# Designing a minibinder for an Algoriphagus DUF1871 protein

How can a small helical protein cover exposed aromatic and aliphatic side chains while also satisfying the charged groups beside them? That is the problem posed by this site on a DUF1871 domain-containing protein from Algoriphagus. All structures and binding effects here are predicted, not measured.

Target sequence: MDINHKINEVLKKWNPIGVKGVDLEIEYVRYVDEIIDCVRNKNNLLNLIEDIEANRIGFFYTSSEDRKLVVDQVLSILKEDQ

Starting binder, 69 residues: NLSLKELVEIAKELLKKIRKLYDANPEKSPTIDAIIRKHEEFVEEMKDKERAKEFVKAVEKLKKGLENQ

Computed backbone of the complex, before any changes:
Amino acid sequence: MDINHKINEVLKKWNPIGVKGVDLEIEYVRYVDEIIDCVRNKNNLLNLIEDIEANRIGFFYTSSEDRKLVVDQVLSILKEDQ
Amino acid sequence: NLSLKELVEIAKELLKKIRKLYDANPEKSPTIDAIIRKHEEFVEEMKDKERAKEFVKAVEKLKKGLENQ
Repeated sequence: MDINHKINEVLKKWNPIGVKGVDLEIEYVRYVDEIIDCVRNKNNLLNLIEDIEANRIGFFYTSSEDRKLVVDQVLSILKEDQ
Repeated sequence: NLSLKELVEIAKELLKKIRKLYDANPEKSPTIDAIIRKHEEFVEEMKDKERAKEFVKAVEKLKKGLENQ
């Protein structure tokens, strides 16, 4: 299974905007490459996830625990790809 | 010192202006529409005064972003 697909599935489960149906498959795809680059460049992924929700979406709708889970799941996916 | 009720009303009035700005723009964005809709839904669930203060700030920022298009 494609790494991009696995990361998109994590973002779909997180779903801070609450998008439904076919739009859910594509809504968060725009963040996937940036997330991969963030981890591979050893930048702070939690800061990026926080920025996405607070500044690009516009408000923290999800909890800090939800964002930490996203981080942990992304890191797990990218560790397996080695 | 605004009450929770007053903060919610401020946010609702700002969201009405935001919806008008969005509707007036001929370039529609499903993503922006979904974001506005999430804010509109969330304001009806607001029960925490400190979150309401932050929400008003977030709605002000959203409005300014749409005004600059």

Target residues are always labelled as such; all others are the binder's. Each candidate modifies the running best, and its mutations carry forward only if predicted binding improves.

## K38Y and A58K

Q: What do tyrosine in helix 2 and lysine in helix 3 do?

A: They are predicted to weaken binding greatly. K38 originally lies against target I17 and Y61, and A58 against target F59. The candidate has no reliable pose, but either bulkier replacement could crowd the interface.

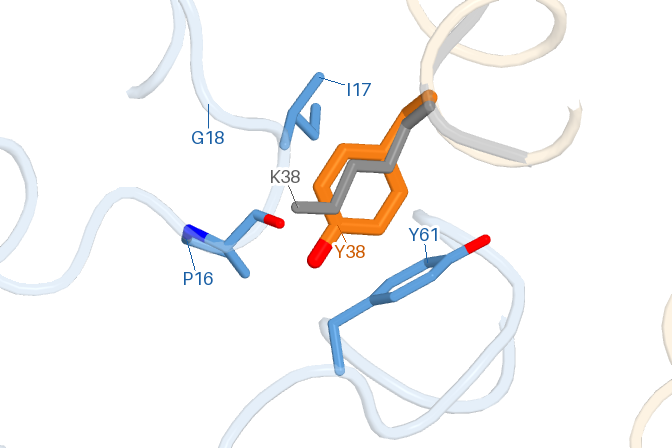
K38Y on the earlier pose near target I17 and Y61, with the old side chain gray, the new orange and target residues blue. In every panel, a dashed line is a polar contact in that particular model; a bond that most other predictions lack is treated as absent in the text.

## A34K and H39Y

Q: How do two larger side chains in helix 2 fare?

A: The candidate is predicted to bind far worse. A34 only grazes target I17 and V19, whereas H39 hydrogen-bonds to target Y61. The new contacts are uncertain; tyrosine may not fit that bond's geometry.

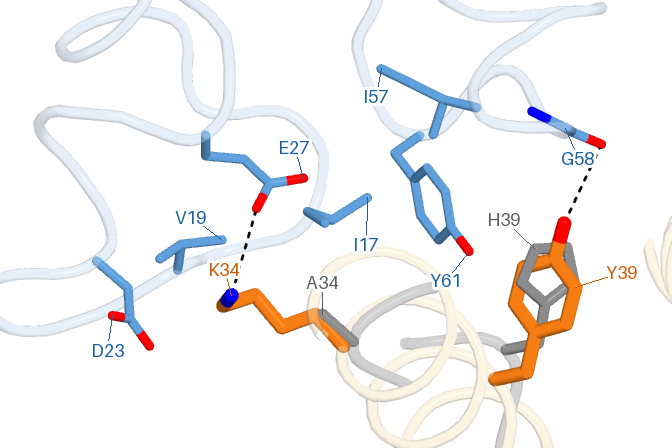
H39Y and A34K near target I17, V19 and Y61.

## I35A and R51I

Q: What if helices 2 and 3 each get a shorter side chain?

A: Binding is less likely, by the model. I35 touches target I17 and I57, while R51 meets target F59 and hydrogen-bonds to the target F60 backbone. No dependable pose emerges, but isoleucine's side chain cannot make that bond.

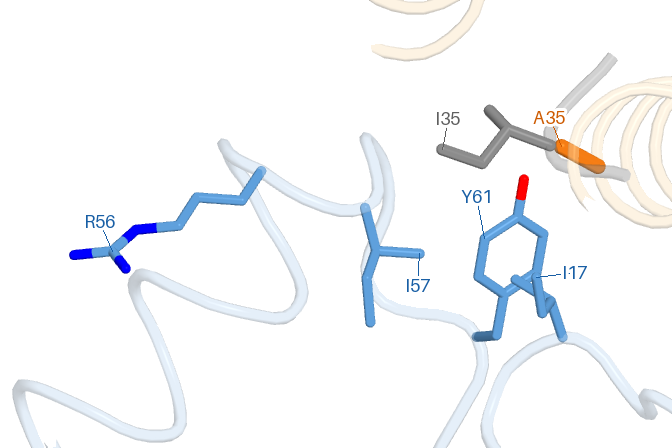
I35A near target I17 and I57.

## R51I and F55M

Q: What happens when R51I accompanies methionine in helix 3?

A: The pair is predicted to weaken binding. R51 and F55 both rest on target F59. Their replacements cannot be placed confidently, but may cover its ring less well.

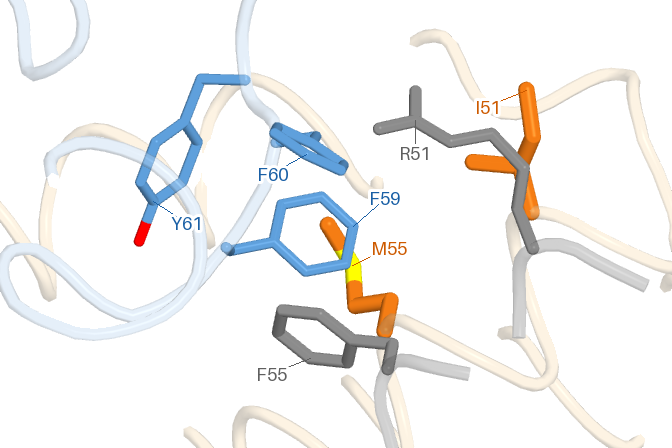
R51I and F55M beside target F59 and F60.

## K38M and F55I

Q: Do aliphatic side chains suit these positions?

A: This candidate is far less likely to bind, by the model. It gives up K38's charge beside target I17 and Y61, and F55's ring against target F59. Its pose is unresolved, and either loss could matter.

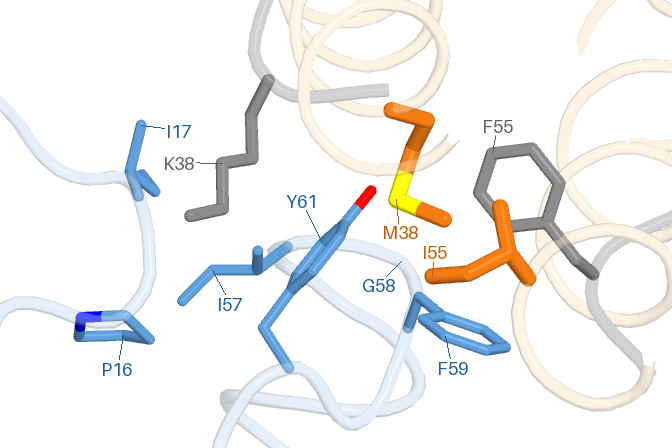
K38M and F55I on the earlier pose, near target I17, F59 and Y61.

## T31D and K38W

Q: How about aspartate in the loop before helix 2, with tryptophan at 38?

A: The design is predicted to bind much worse, with no clear pose. T31 hydrogen-bonds to target R30. Aspartate could in principle pair with that arginine, but tryptophan may fit poorly against target I17 and Y61.

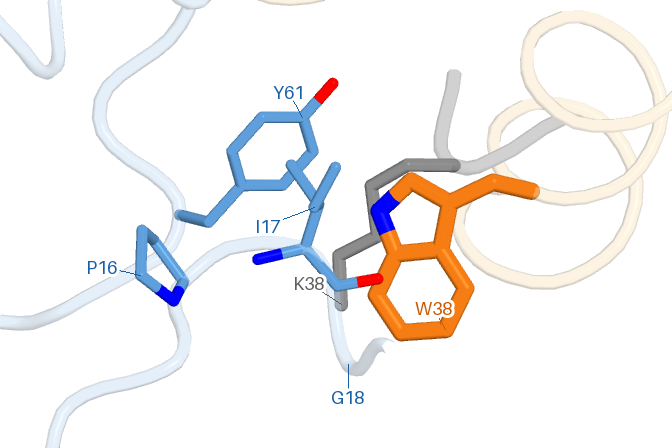
K38W near target I17 and Y61.

## I35Y and E54L

Q: What follows from adding a ring to helix 2 and removing a charge from helix 3?

A: The mutations are predicted to weaken binding sharply. I35 nestles against target I17 and I57, while E54 merely brushes target F59. Crowding by tyrosine is plausible, though no trustworthy structure shows it.

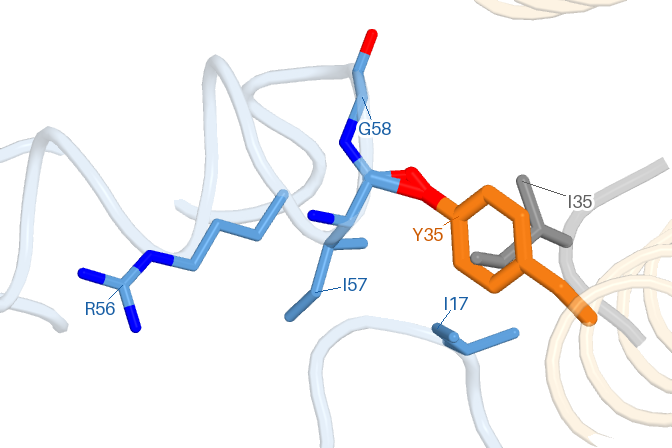
I35Y near target I17 and I57.

## F42Y and F55V

Q: Can tyrosine and valine replace two phenylalanines?

A: The result is predicted to bind worse. Both rings contact target F59, and F42, in helix 2, also meets target Y61. The new arrangement is uncertain; burying a hydroxyl or losing a ring could be costly.

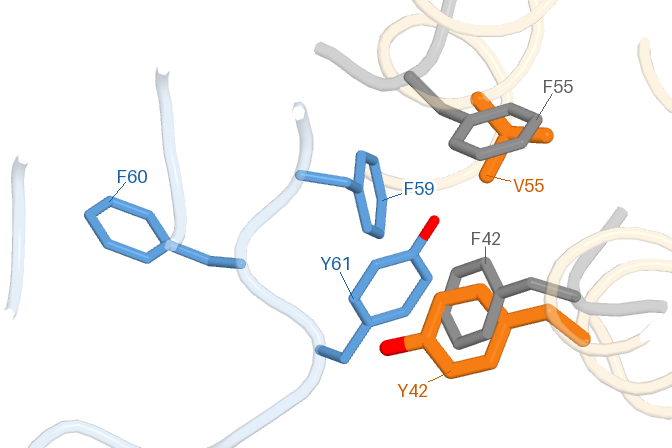
F42Y and F55V beside target F59 and Y61.

## E54V and A58G

Q: What do valine and glycine do in helix 3?

A: They make binding less likely, by the model. E54 skims target F59 and A58 rests on it. No firm pose explains the result, though both replacements generally favor helices less.

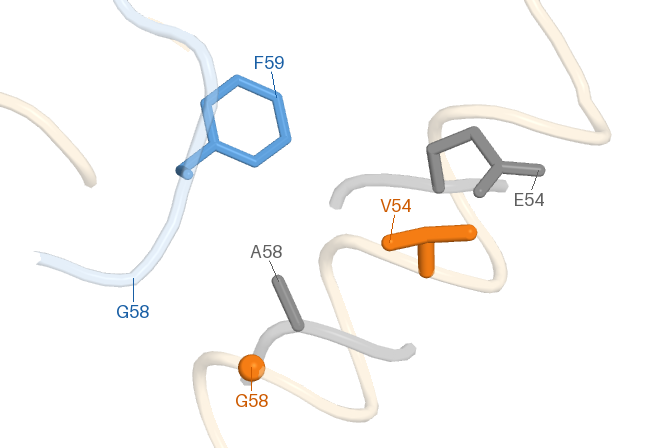
A58G and E54V near target G58 and F59.

## H39Y and A58Y

Q: How does a pair of tyrosines fare?

A: It is predicted to weaken binding greatly. Larger rings may disrupt H39's bond to target Y61 or overfill A58's space beside target F59, although their placement is unknown.

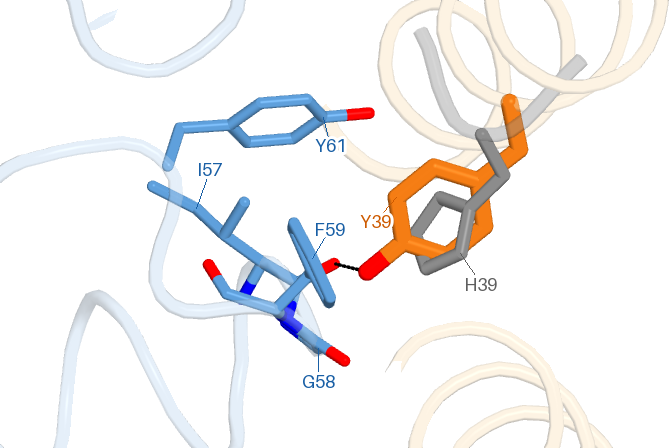
H39Y near target I57, G58 and Y61.

## K38L and R51Y

Q: What if two positive side chains become neutral?

A: The candidate is predicted to bind far worse and lacks a convincing pose. Leucine may not match lysine's reach along target I17 and Y61, and tyrosine may miss arginine's bond to the target F60 backbone.

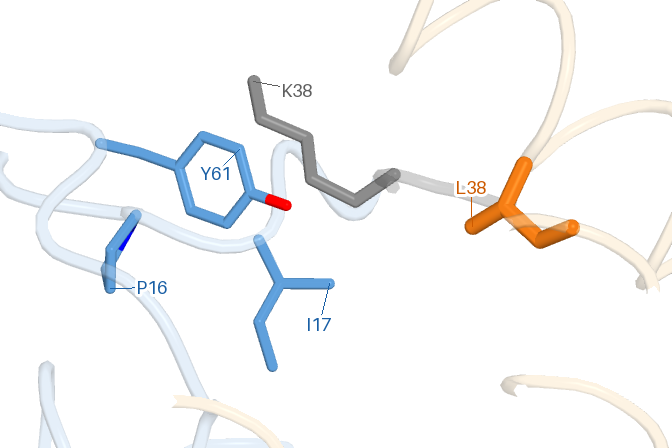
K38L on the earlier pose, near target I17 and Y61.

## K5E and F55K

Q: What comes of reversing a charge in helix 1 and adding one at 55?

A: Binding is much less likely, by the model. K5 has no lasting target contact, whereas F55 covers target F59. A charge beside that ring is the likelier problem, though the new contacts are unresolved.

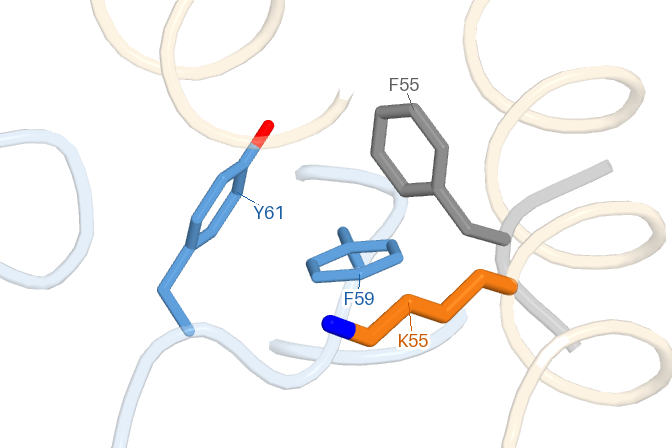
F55K beside target F59 and Y61.

## K38R and E54L

Q: How does arginine at 38 fare alongside E54L?

A: The combination is predicted to bind worse. Position 38, originally against target I17 and Y61, stays positive, so shape may matter too. Without a reliable pose, E54L near target F59 remains another possible cause.

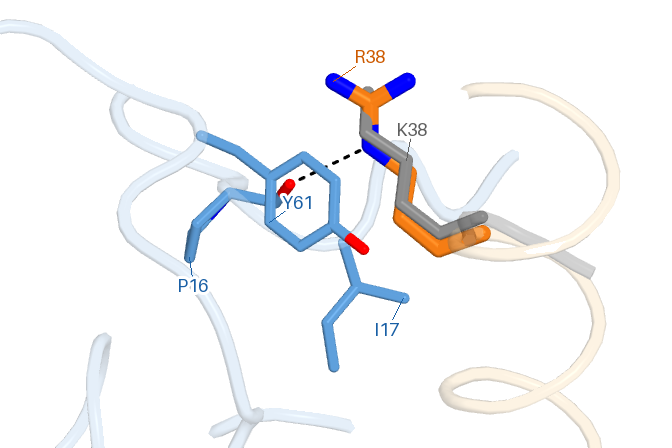
K38R near target I17 and Y61.

## T31I and F55I

Q: Does isoleucine suit the loop and helix 3?

A: The pair is predicted to weaken binding, leaving the starting design as the running best. The pose is uncertain, but losing T31's hydroxyl near target R30 or F55's ring against target F59 could explain it.

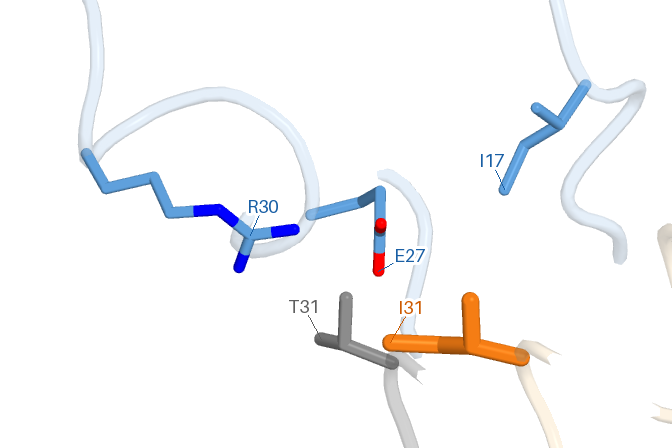
T31I near target E27 and R30.

## P30I and I32S

Q: What happens when the loop residues flanking T31 change?

A: The candidate is predicted to bind far better and becomes the running best. Neither original residue contacts the target steadily, nor does I30, but S32 hydrogen-bonds to target E27. H39 gains contact with target G58, while T31 loses its bond to target R30.

Serine's hydroxyl suits a carboxylate partner, and removing proline may let the loop settle differently. Because the mutations arrive together, neither earns the credit alone.

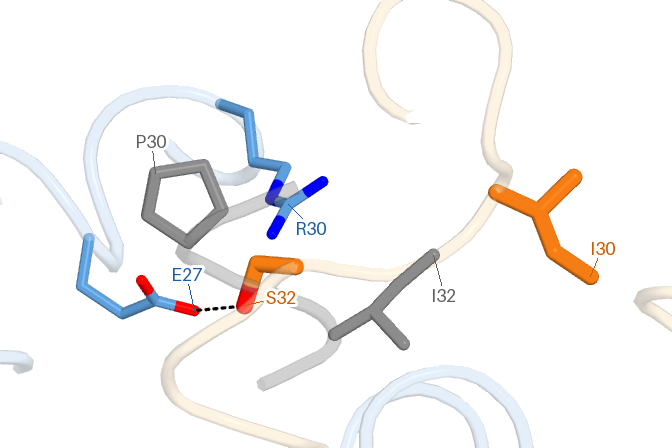
I32S and P30I near target E27 and R30.

## F42G and R51W

Q: What if helix 2 loses a ring and helix 3 gains one?

A: The design is far less likely to bind, by the model, and has no dependable pose. Glycine removes the side chain covering target F59 and Y61 and may loosen the helix. Tryptophan may also forfeit R51's bond to the target F60 backbone.

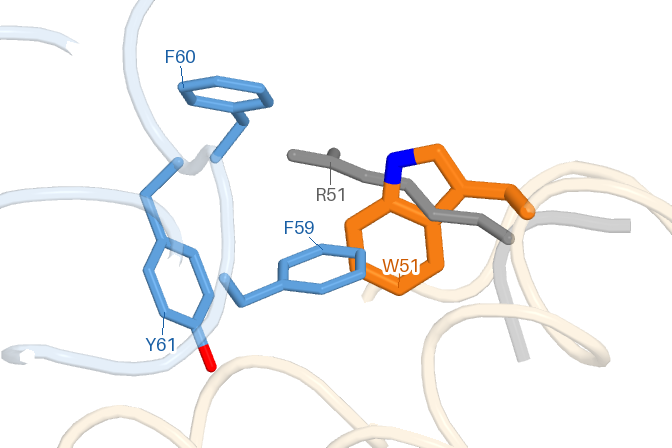
R51W beside target F59 and F60.

## I35A and A58S

Q: How does alanine at 35 fare with serine at 58?

A: The pair is predicted to strengthen binding and joins the running best. A35 keeps contact with target I57 but gives up target I17. S58 rests against target F59, which A58 only grazes in the previous running best. In the loop, the S29 and T31 backbones gain hydrogen bonds to target R30, and T31 bonds to the target R56 backbone.

A smaller residue at 35 may let the loop approach more closely. I35A also appears in a losing candidate, with R51I and the original loop, so its separate effect is unknown.

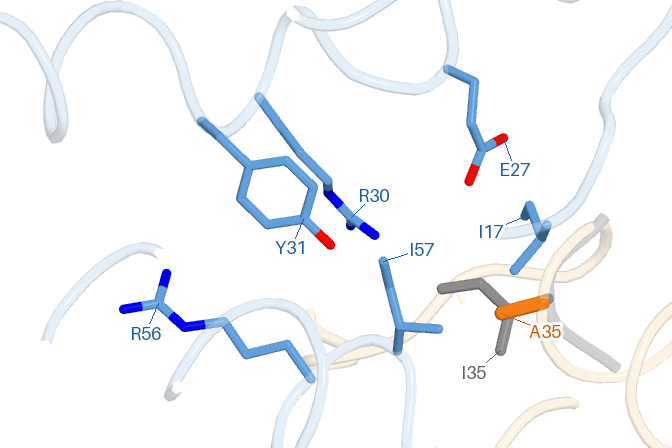
I35A near target I17, R30, R56 and I57.

## K38T and H39E

Q: What do threonine and glutamate do side by side in helix 2?

A: They are predicted to weaken binding severely. K38 lies along target I17 and Y61. H39 touches target I57, G58 and Y61, hydrogen-bonding to both the target I57 backbone and target Y61. The new pose is unclear, but threonine has less reach, and charged glutamate cannot donate a hydrogen bond as histidine can.

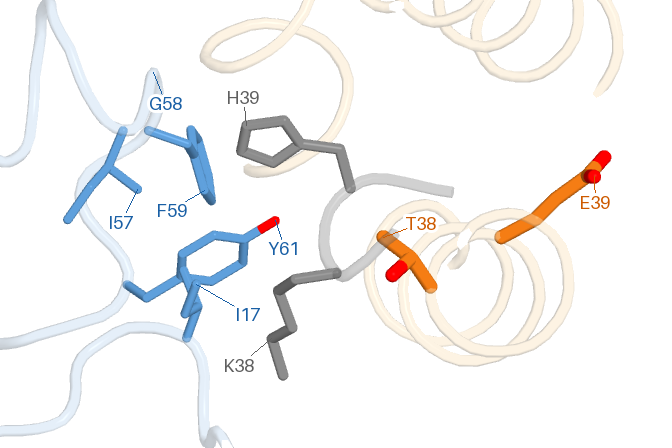
H39E and K38T on the earlier pose, near target I17, I57 and Y61.

## The design with P30I, I32S, I35A and A58S

The overall best carries these four mutations. It is predicted to bind far better than the start, with a confidently modelled interface.

Final sequence: NLSLKELVEIAKELLKKIRKLYDANPEKSITSDAAIRKHEEFVEEMKDKERAKEFVKSVEKLKKGLENQ

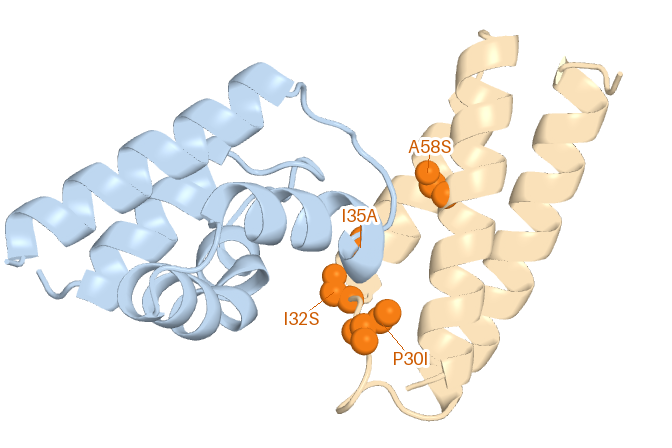
The final complex, with the target pale blue, the binder pale orange, and the P30I, I32S, I35A and A58S side chains as orange spheres.

## What this target wants

The predictions favor surrounding target F59 with aromatic F42 and F55, long R51 and a small residue such as serine at 58. They favor lysine at 38 along target I17 and Y61, and histidine at 39 bridging target Y61 and the target I57 backbone. K61 adds a hydrogen bond to target N55 and L62 covers target G58, though neither is varied.

In the loop, they favor small polar residues, S29, T31 and S32, bonding to target E27, R30 and R56 through side chains and backbone, with isoleucine at 30 and compact alanine at 35 nearby.

They disfavor candidates with bulky residues at 35 or 58, or with K38, H39, F42, R51 or F55 replaced. Since every mutation is tried in a pair, these single-position preferences remain inferences.